# A helical minibinder on the strands of a DUF2835 protein

The surface this binder covers is a patch of β-strands and neighbouring loops, including the C-terminal tail, on a DUF2835 domain-containing protein from a Gammaproteobacteria bacterium. The binder has 84 residues and meets the patch with its first two helices.

Target sequence: MANKTYIFALDIDAEAYRRLYAGQVKDVLARATNGQNVRFPASALRCFVSHDGVQGVFEIEVSDDNRLLELRRKNHL

Starting binder: SNPLLSPEFVGRFYESLLKKGFSEKEADSLVNALLDARKIVKKMGLKDPEEIRKALNKEFKKFVKKVKVSPKKKKLAKKILKSN

Predicted structure:
């Protein structure tokens, strides 16, 4: 019944992110620091996009039934 | 695709810093230094893994000078980077 969290890094340049987002609803696949794959909708990254795209360390929190609860940036730019 | 320039490497660096007792704020700042160094090294177009490692460590040293952590923690962060 406990929420789960995963930490991962992203390095998506601006052109790649625009193509990802424009291609309808697409998922991002990332490998967490614990070795597990994490999948979430690319739209969840919208508020983190900059001129350089999306780079940094992130934490994703999911419910025990794997619904996305929150995506947070860990590093400050 | 050199592993030292992968996103997974950045994530492992962050986790290693936390395990060694850096605060989240300190680890955030050091990851930013790594991201800055990584950006410069990627522009160099290097192919040899040893050259990439040397360049990354050299650039990281430059950016870490501006990070607000103790000199002891700066040395530890550089050591952690080299050991990964």
């Amino acid at each position: 019944m406990a929420n789960k969290t995963y930490i991962f890094a992203l390095d998506i340049d601006a052109e790649a992110y625009r193509r990802l987002y424009a291609g309808q609803v697409k998922d991002v696949l990332a490998r967490a620091t614990n070795g597990q794959n994490v999948r979430f909708p690319a739209s969840a990254l919208r508020c983190f996009v900059s001129h350089d795209g999306v780079q940094g360390v992130f934490e994703i929190e999911v419910s025990d039934d794997n619904r996305l609860l929150e995506l947070r940036r860990k590093n400050h730019l | 695709s050199n592993p030292l320039l992968s996103p997974e490497f950045v994530g492992r660096f962050y986790e290693s810093l936390l395990k060694k007792g850096f605060s989240e704020k300190e680890a955030d700042s050091l990851v930013n230094a790594l991201l800055d160094a990584r950006k410069i090294v990627k522009k160099m177009g290097l192919k040899d893994p040893e050259e990439i490692r040397k360049a990354l460590n050299k650039e990281f040293k430059k950016f870490v000078k501006k990070v607000k952590v103790s000199p002891k923690k700066k040395k530890l962060a550089k050591k952690i980077l080299k050991s990964n």

All structures and binding changes here are computed predictions of each mutant's interface, not measurements. Each mutant is made from, and compared with, the baseline, meaning the best design so far.

## Helix 1 and the target's Thr33 loop

What does E15F do to the binder's predicted affinity for the target?

It lowers it, so the starting design remains the baseline. Glu15, on the binder's helix 1, rests against target Thr33, and with phenylalanine there the binder cannot be placed reliably. A rigid aromatic ring may suit this polar loop less well than a flexible, polar side chain does.

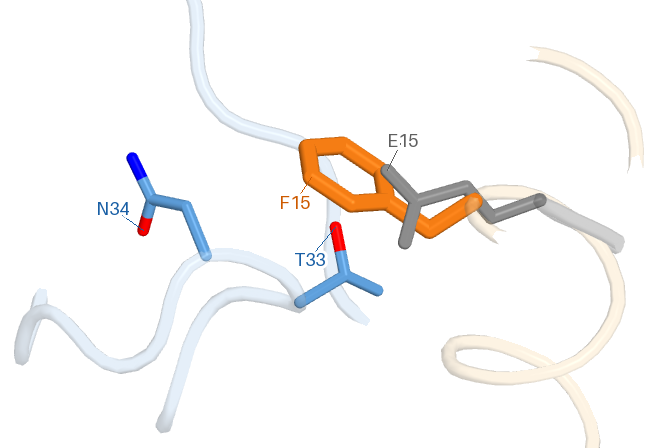
E15F beside target Thr33 and Asn34, with the old side chain in gray, the new one in orange and the target's residues in blue. The close-ups each come from a single predicted structure, whose polar contacts are dashed; the text goes by what most predictions agree on, which may be fewer bonds.

Is the R12H mutant predicted to bind less well than the baseline?

No, comparable binding is predicted. Arg12 on helix 1 only grazes target Thr33, whereas histidine settles against it, and binder Pro7 gains contact with target Asp11. The added contact brings no clear predicted benefit, and the baseline keeps arginine.

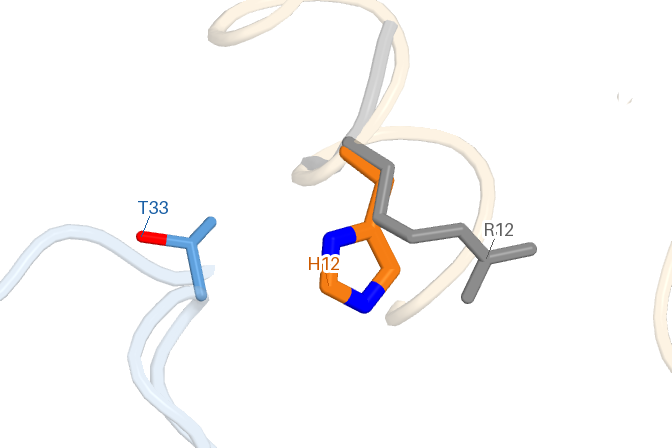
R12H next to target Thr33.

Does combining G11H with R38Y improve predicted binding, or is it a liability?

It is a liability, and neither mutation is kept. In the baseline, Gly11 on helix 1 lightly brushes target Ala9 and Thr33, while Arg38 on helix 2 forms a salt bridge with target Asp11. The mutant has no dependable modelled position. Histidine may crowd helix 1, and tyrosine removes a positive charge, but their effects cannot be separated.

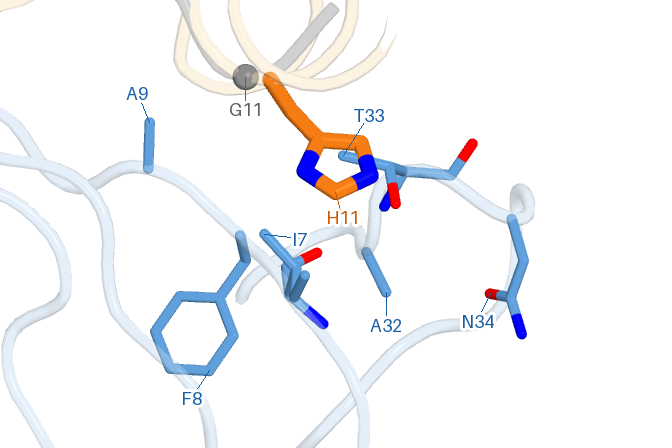
G11H, with the mutant laid onto the earlier design's pose, near target Phe8, Ala9 and Thr33.

## Helix 2 and the target's tail

What is the expected effect of N32G on binding?

It is expected to diminish binding, so Asn32 stays. This helix 2 residue hydrogen-bonds to target Asn75 and to the backbone of target His76. With glycine, the binder's placement becomes uncertain. Glycine has no side chain to make those bonds, and its flexibility may also loosen the helix.

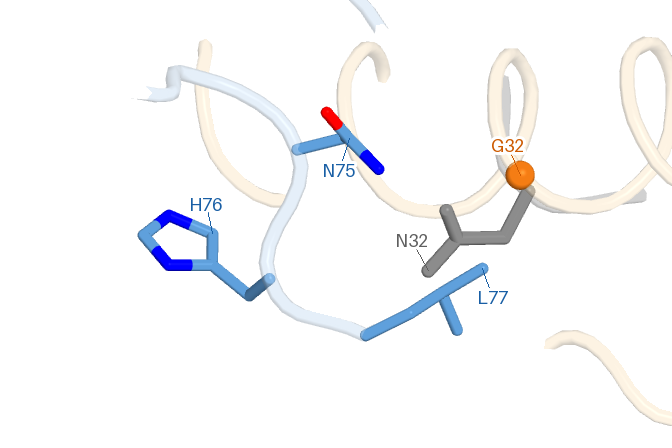
N32G beside target Asn75, His76 and Leu77.

Does predicted binding rise after D28N?

Yes, it rises, and this mutant becomes the baseline. Asp28 on helix 2 lies against target Asn75. Asparagine keeps that contact, reaches target Lys74 and hydrogen-bonds to its backbone, although binder Arg38 loses its packing against target Asp11. A neutral side chain able to donate a hydrogen bond probably suits the tail's backbone better than a carboxylate, which can only accept.

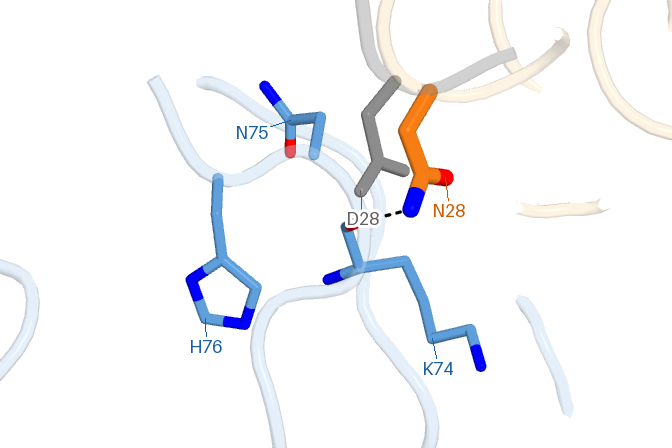
D28N beside target Lys74, Asn75 and His76.

## The target's first strand and its surroundings

What do E8L and G11A together do to predicted affinity?

They raise it, and both are carried forward. On helix 1, Leu8 leans on target Arg31 as glutamate did, while Ala11 fits against target Phe8 and Ala9, where glycine made little contact. Binder Arg12 now engages target Thr33, hydrogen-bonding to its backbone, and binder Arg38 regains its packing on target Asp11. Binder Pro7 and Tyr14 lose contact with target Leu10 and Ile7, respectively. Alanine plausibly fills a small gap and steadies the helix, but the credit belongs to the pair.

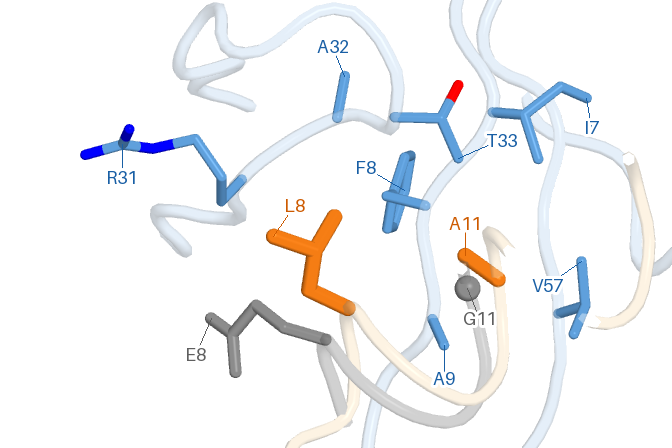
G11A and E8L among target residues including Phe8, Ala9, Arg31 and Thr33.

Is the K42A mutant expected to bind less well than the baseline?

Yes, weaker binding is predicted, and lysine is retained. Lys42 on helix 2 forms a salt bridge with target Asp11, whereas alanine makes no lasting contact. Helix 1 also rearranges: its Pro7 trades target Ala9 for Asp11 and Leu77, its Leu8 leaves target Arg31, and its Arg12 loses the bond to target Thr33. The charge pair may therefore help hold the whole binder in register.

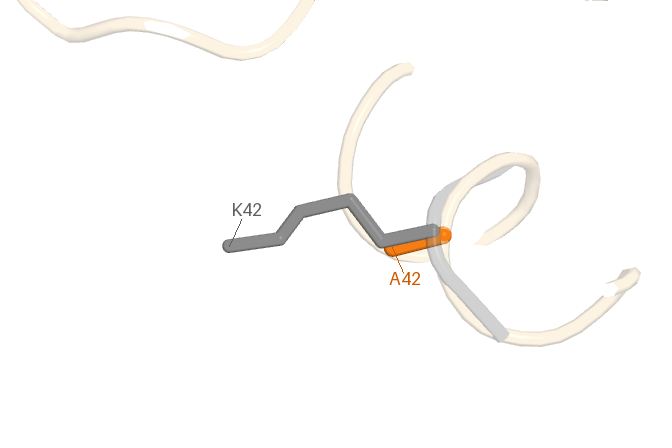
K42A, with the old binder laid onto the new pose and no target residue close enough to be drawn.

## Polar contacts at the target's loops

Does N32A improve predicted binding, or is it a liability?

It is a liability, and the baseline stands. Alanine gives up the hydrogen bonds from binder Asn32 to target Asn75 and His76, and merely skims target Leu77. The salt bridge between binder Lys39 and target Asp52 also disappears. Since helix-friendly alanine falls short as glycine does, the missing amide is a likelier explanation than helix flexibility.

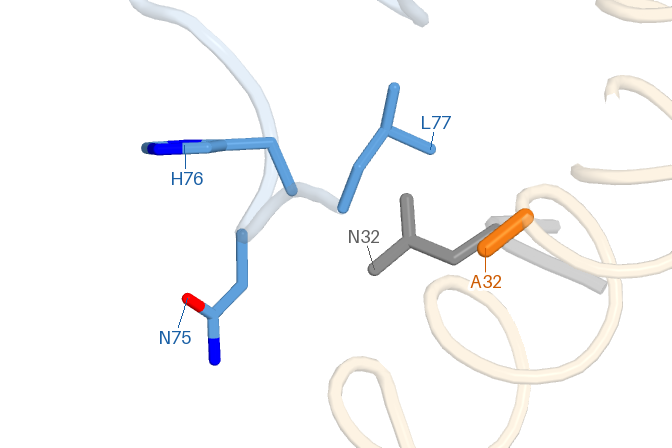
N32A near target Asn75, His76 and Leu77.

In short, what effect is E15P expected to have on binding?

It is expected to diminish binding greatly, and it is dropped. In this baseline, binder Glu15 both touches and hydrogen-bonds to target Thr33, while the proline mutant yields no trustworthy arrangement of the complex. Proline cannot make that side-chain bond, and because it lacks a backbone NH, it probably distorts helix 1 as well.

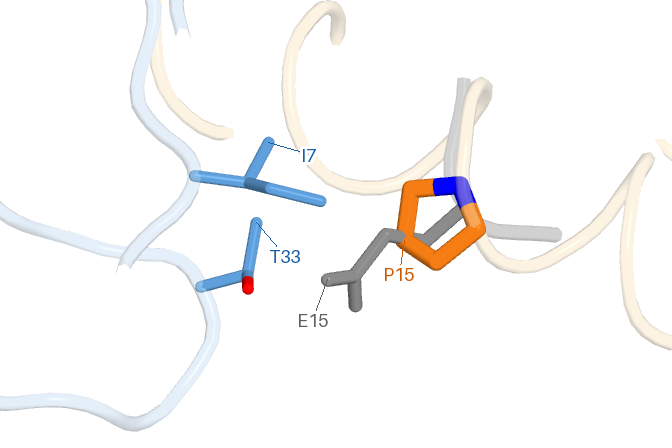
E15P near target Ile7 and Thr33.

## The strand surface from Ala9 across to Gly56 of the target

Does modelled binding rise after L35F?

Yes, by a large margin, giving a new baseline. Leu35 on helix 2 scarcely reaches target Gly56 and Asn75. Phenylalanine lies against target Asp11, Gln55 and Gly56, while binder Arg38 loses its packing on Asp11. Glycine leaves a strand's backbone exposed, and a flat ring may cover such a spot well.

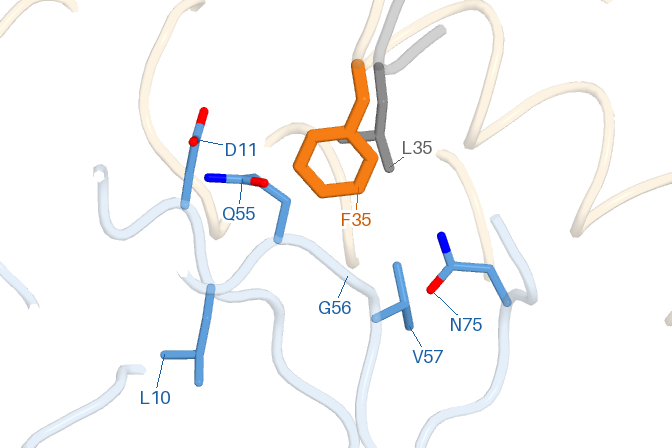
L35F among target residues including Asp11, Gln55 and Gly56.

What does V10W do to predicted affinity?

It lowers it, so valine stays. Val10 on helix 1 touches target Ala9, and tryptophan extends to target Asp11 and Leu77 too. Helix 2, however, loses ground: its Val31 leaves target Val57, its Asn32 loses the bond to the backbone of target His76, and its Phe35 exchanges target Asp11 for Leu77. The bulky indole seems to gain its contacts at its neighbours' expense.

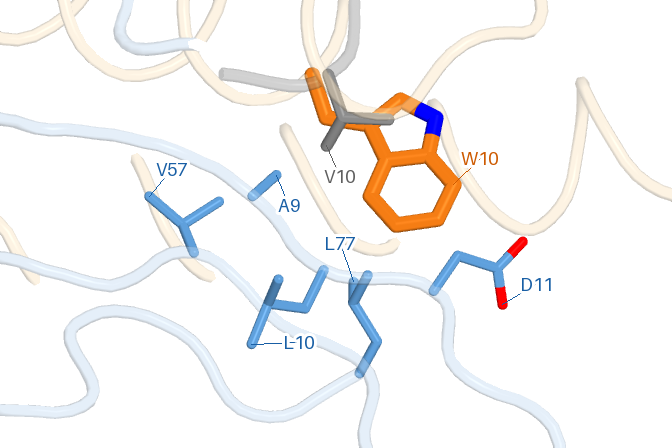
V10W near target Ala9, Asp11, Val57 and Leu77.

Would a mutant carrying E15F and F35Y be expected to bind less well than the baseline?

Yes, far weaker binding is predicted, and both mutations are discarded. The pair replaces binder Glu15, which hydrogen-bonds to target Thr33, and adds a hydroxyl to the ring covering target Asp11, Gln55 and Gly56. No reliable binding geometry emerges. This agrees with the earlier E15F result but does not reveal how much the tyrosine contributes.

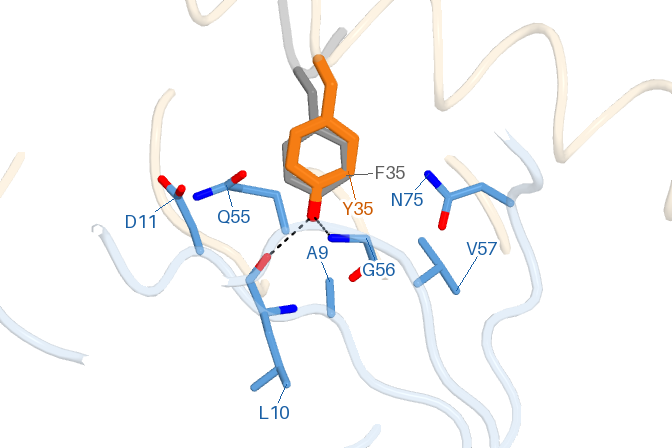
F35Y in the double mutant, near target Asp11, Gln55 and Gly56.

## The binder's N-terminal loop and helix 1

Is L4Y predicted to improve binding, or is it a liability?

Neither: it is predicted to be neutral, and leucine remains. Binder position 4 sits in a loop where neither side chain keeps steady contact with the target. Binder Arg12 loses its hold on target Thr33 at no evident cost, which suggests that this contact is dispensable.

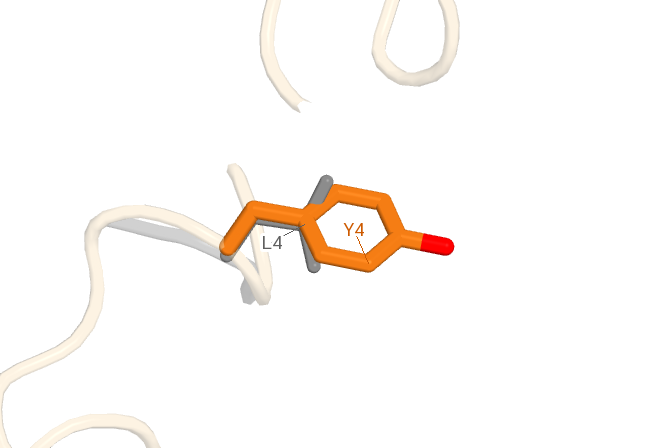
L4Y, with no target residue close enough to be drawn.

What is the expected effect of A11Y together with E15N?

The pair is expected to diminish binding sharply and is not adopted. Binder Ala11 sits against target Phe8, whereas tyrosine contacts target Thr33 and hydrogen-bonds to its backbone. Binder Asn15 loses glutamate's contact with Thr33, and binder Arg12 lets go of it too. Tyrosine may be too large and asparagine too short, though either could account for most of the loss.

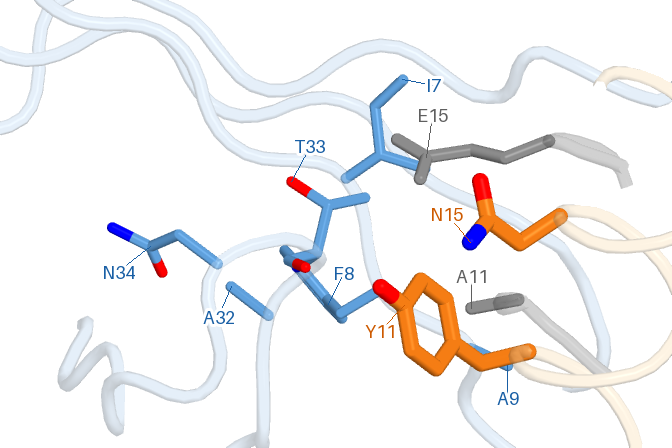
A11Y and E15N among target residues including Phe8, Ala9 and Thr33.

## Helix 2 across the target's strands and tail

Does predicted binding rise after F35Y alone?

No, it falls, and the baseline keeps Phe35. Tyrosine preserves the contacts with target Asp11, Gln55 and Gly56, and adds hydrogen bonds to the backbones of target Leu10 and Gly56. The contacts alone therefore do not explain the result. One possibility is that the new bonds fail to repay the cost of stripping water from the hydroxyl.

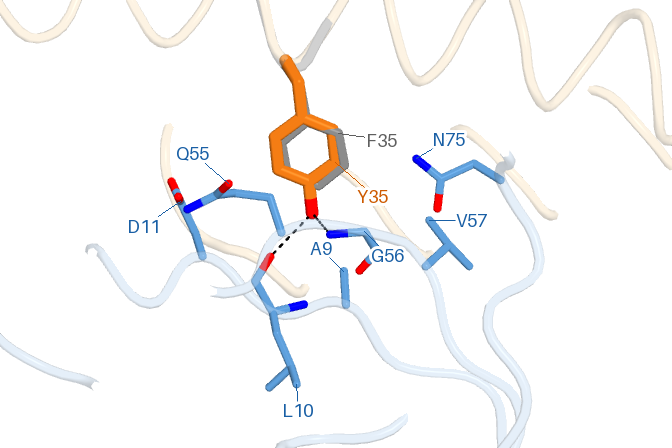
F35Y beside target Leu10, Asp11, Gln55 and Gly56.

What does N28S do to the binder's computed affinity?

It raises it, and serine joins the baseline. Like binder Asn28, serine rests on target Asn75, but its hydrogen bond goes to the backbone of target His76 instead of Lys74. Binder Ala11 also regains contact with target Ala9. Both neutral hydrogen-bond donors improve on the original aspartate, and the smaller one may let helix 2 sit more comfortably against the tail.

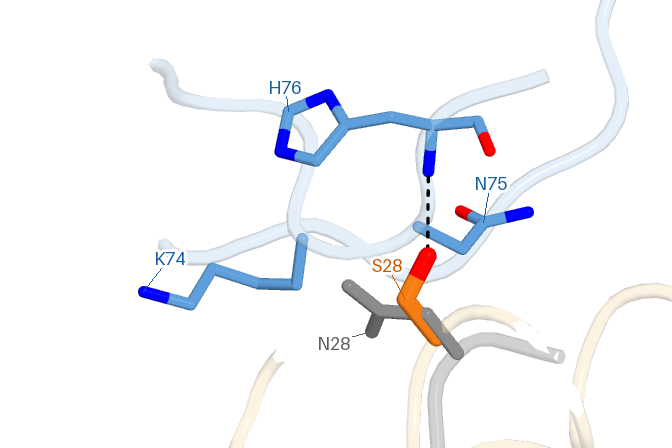
N28S beside target Lys74, Asn75 and His76.

Is a mutant combining E24Q with F35L predicted to bind less well than the baseline?

No, comparable binding is expected, and the baseline is unchanged. On helix 2, Gln24 retains only a faint touch where glutamate formed a salt bridge with target Lys74. Leu35 gives up the ring's packing on target Gln55 and Gly56 and just brushes Gly56 and Asn75, while binder Arg38 again lies against target Asp11. Given the large predicted gain from L35F, the contacts do not readily explain this tie. Glutamine may offset the loss of the ring, or the ring may matter less once binder Ser28 is present.

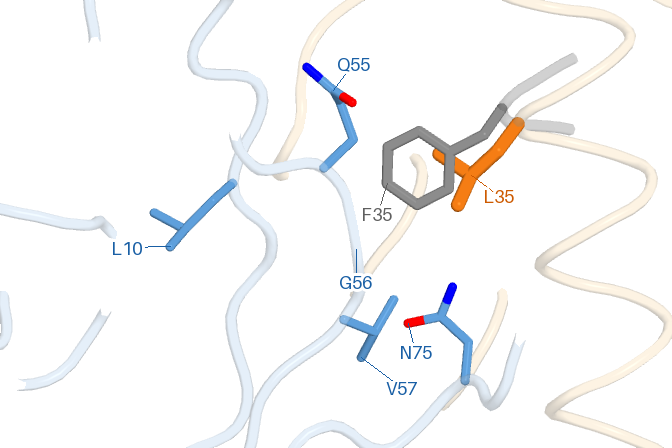
F35L in the double mutant, near target Gln55, Gly56 and Asn75.

## The whole interface

The best design overall carries E8L, G11A, D28S (by way of asparagine) and L35F. It is predicted to bind far better than the starting design, and its interface is modelled with confidence.

Final binder: SNPLLSPLFVARFYESLLKKGFSEKEASSLVNALFDARKIVKKMGLKDPEEIRKALNKEFKKFVKKVKVSPKKKKLAKKILKSN

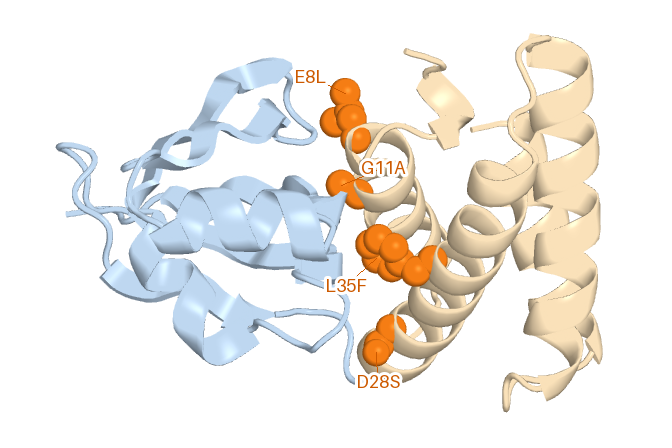
The final complex, with the target in pale blue, the binder in pale orange and the side chains that differ from the start as orange spheres.

On helix 1, the predictions favor compact side chains facing target Phe8 and Ala9: valine at binder position 10 and alanine at 11, the latter supported only together with Leu8. They also favor keeping binder Glu15 against target Thr33. Positions 4 and 12 tolerate the replacements tried.

On helix 2, they favor neutral hydrogen-bonding side chains along the target's tail, with serine at 28 and asparagine at 32. Phenylalanine at 35 is preferred over target Gln55 and Gly56, although its advantage over leucine may depend on the surrounding sequence. Binder Arg38 and Lys42 pair with target Asp11, and binder Lys39 with target Asp52, but of these positive charges only Lys42 is tested alone.

The predictions argue against proline or phenylalanine at binder position 15, tryptophan at 10, tyrosine at 35, and trimming away the side chains of Asn32 or Lys42. Large rings at 11 are also suspect, though they appear only in double mutants. On this surface, an extra contact or hydrogen bond is not enough to improve predicted binding, particularly when it displaces those already in place.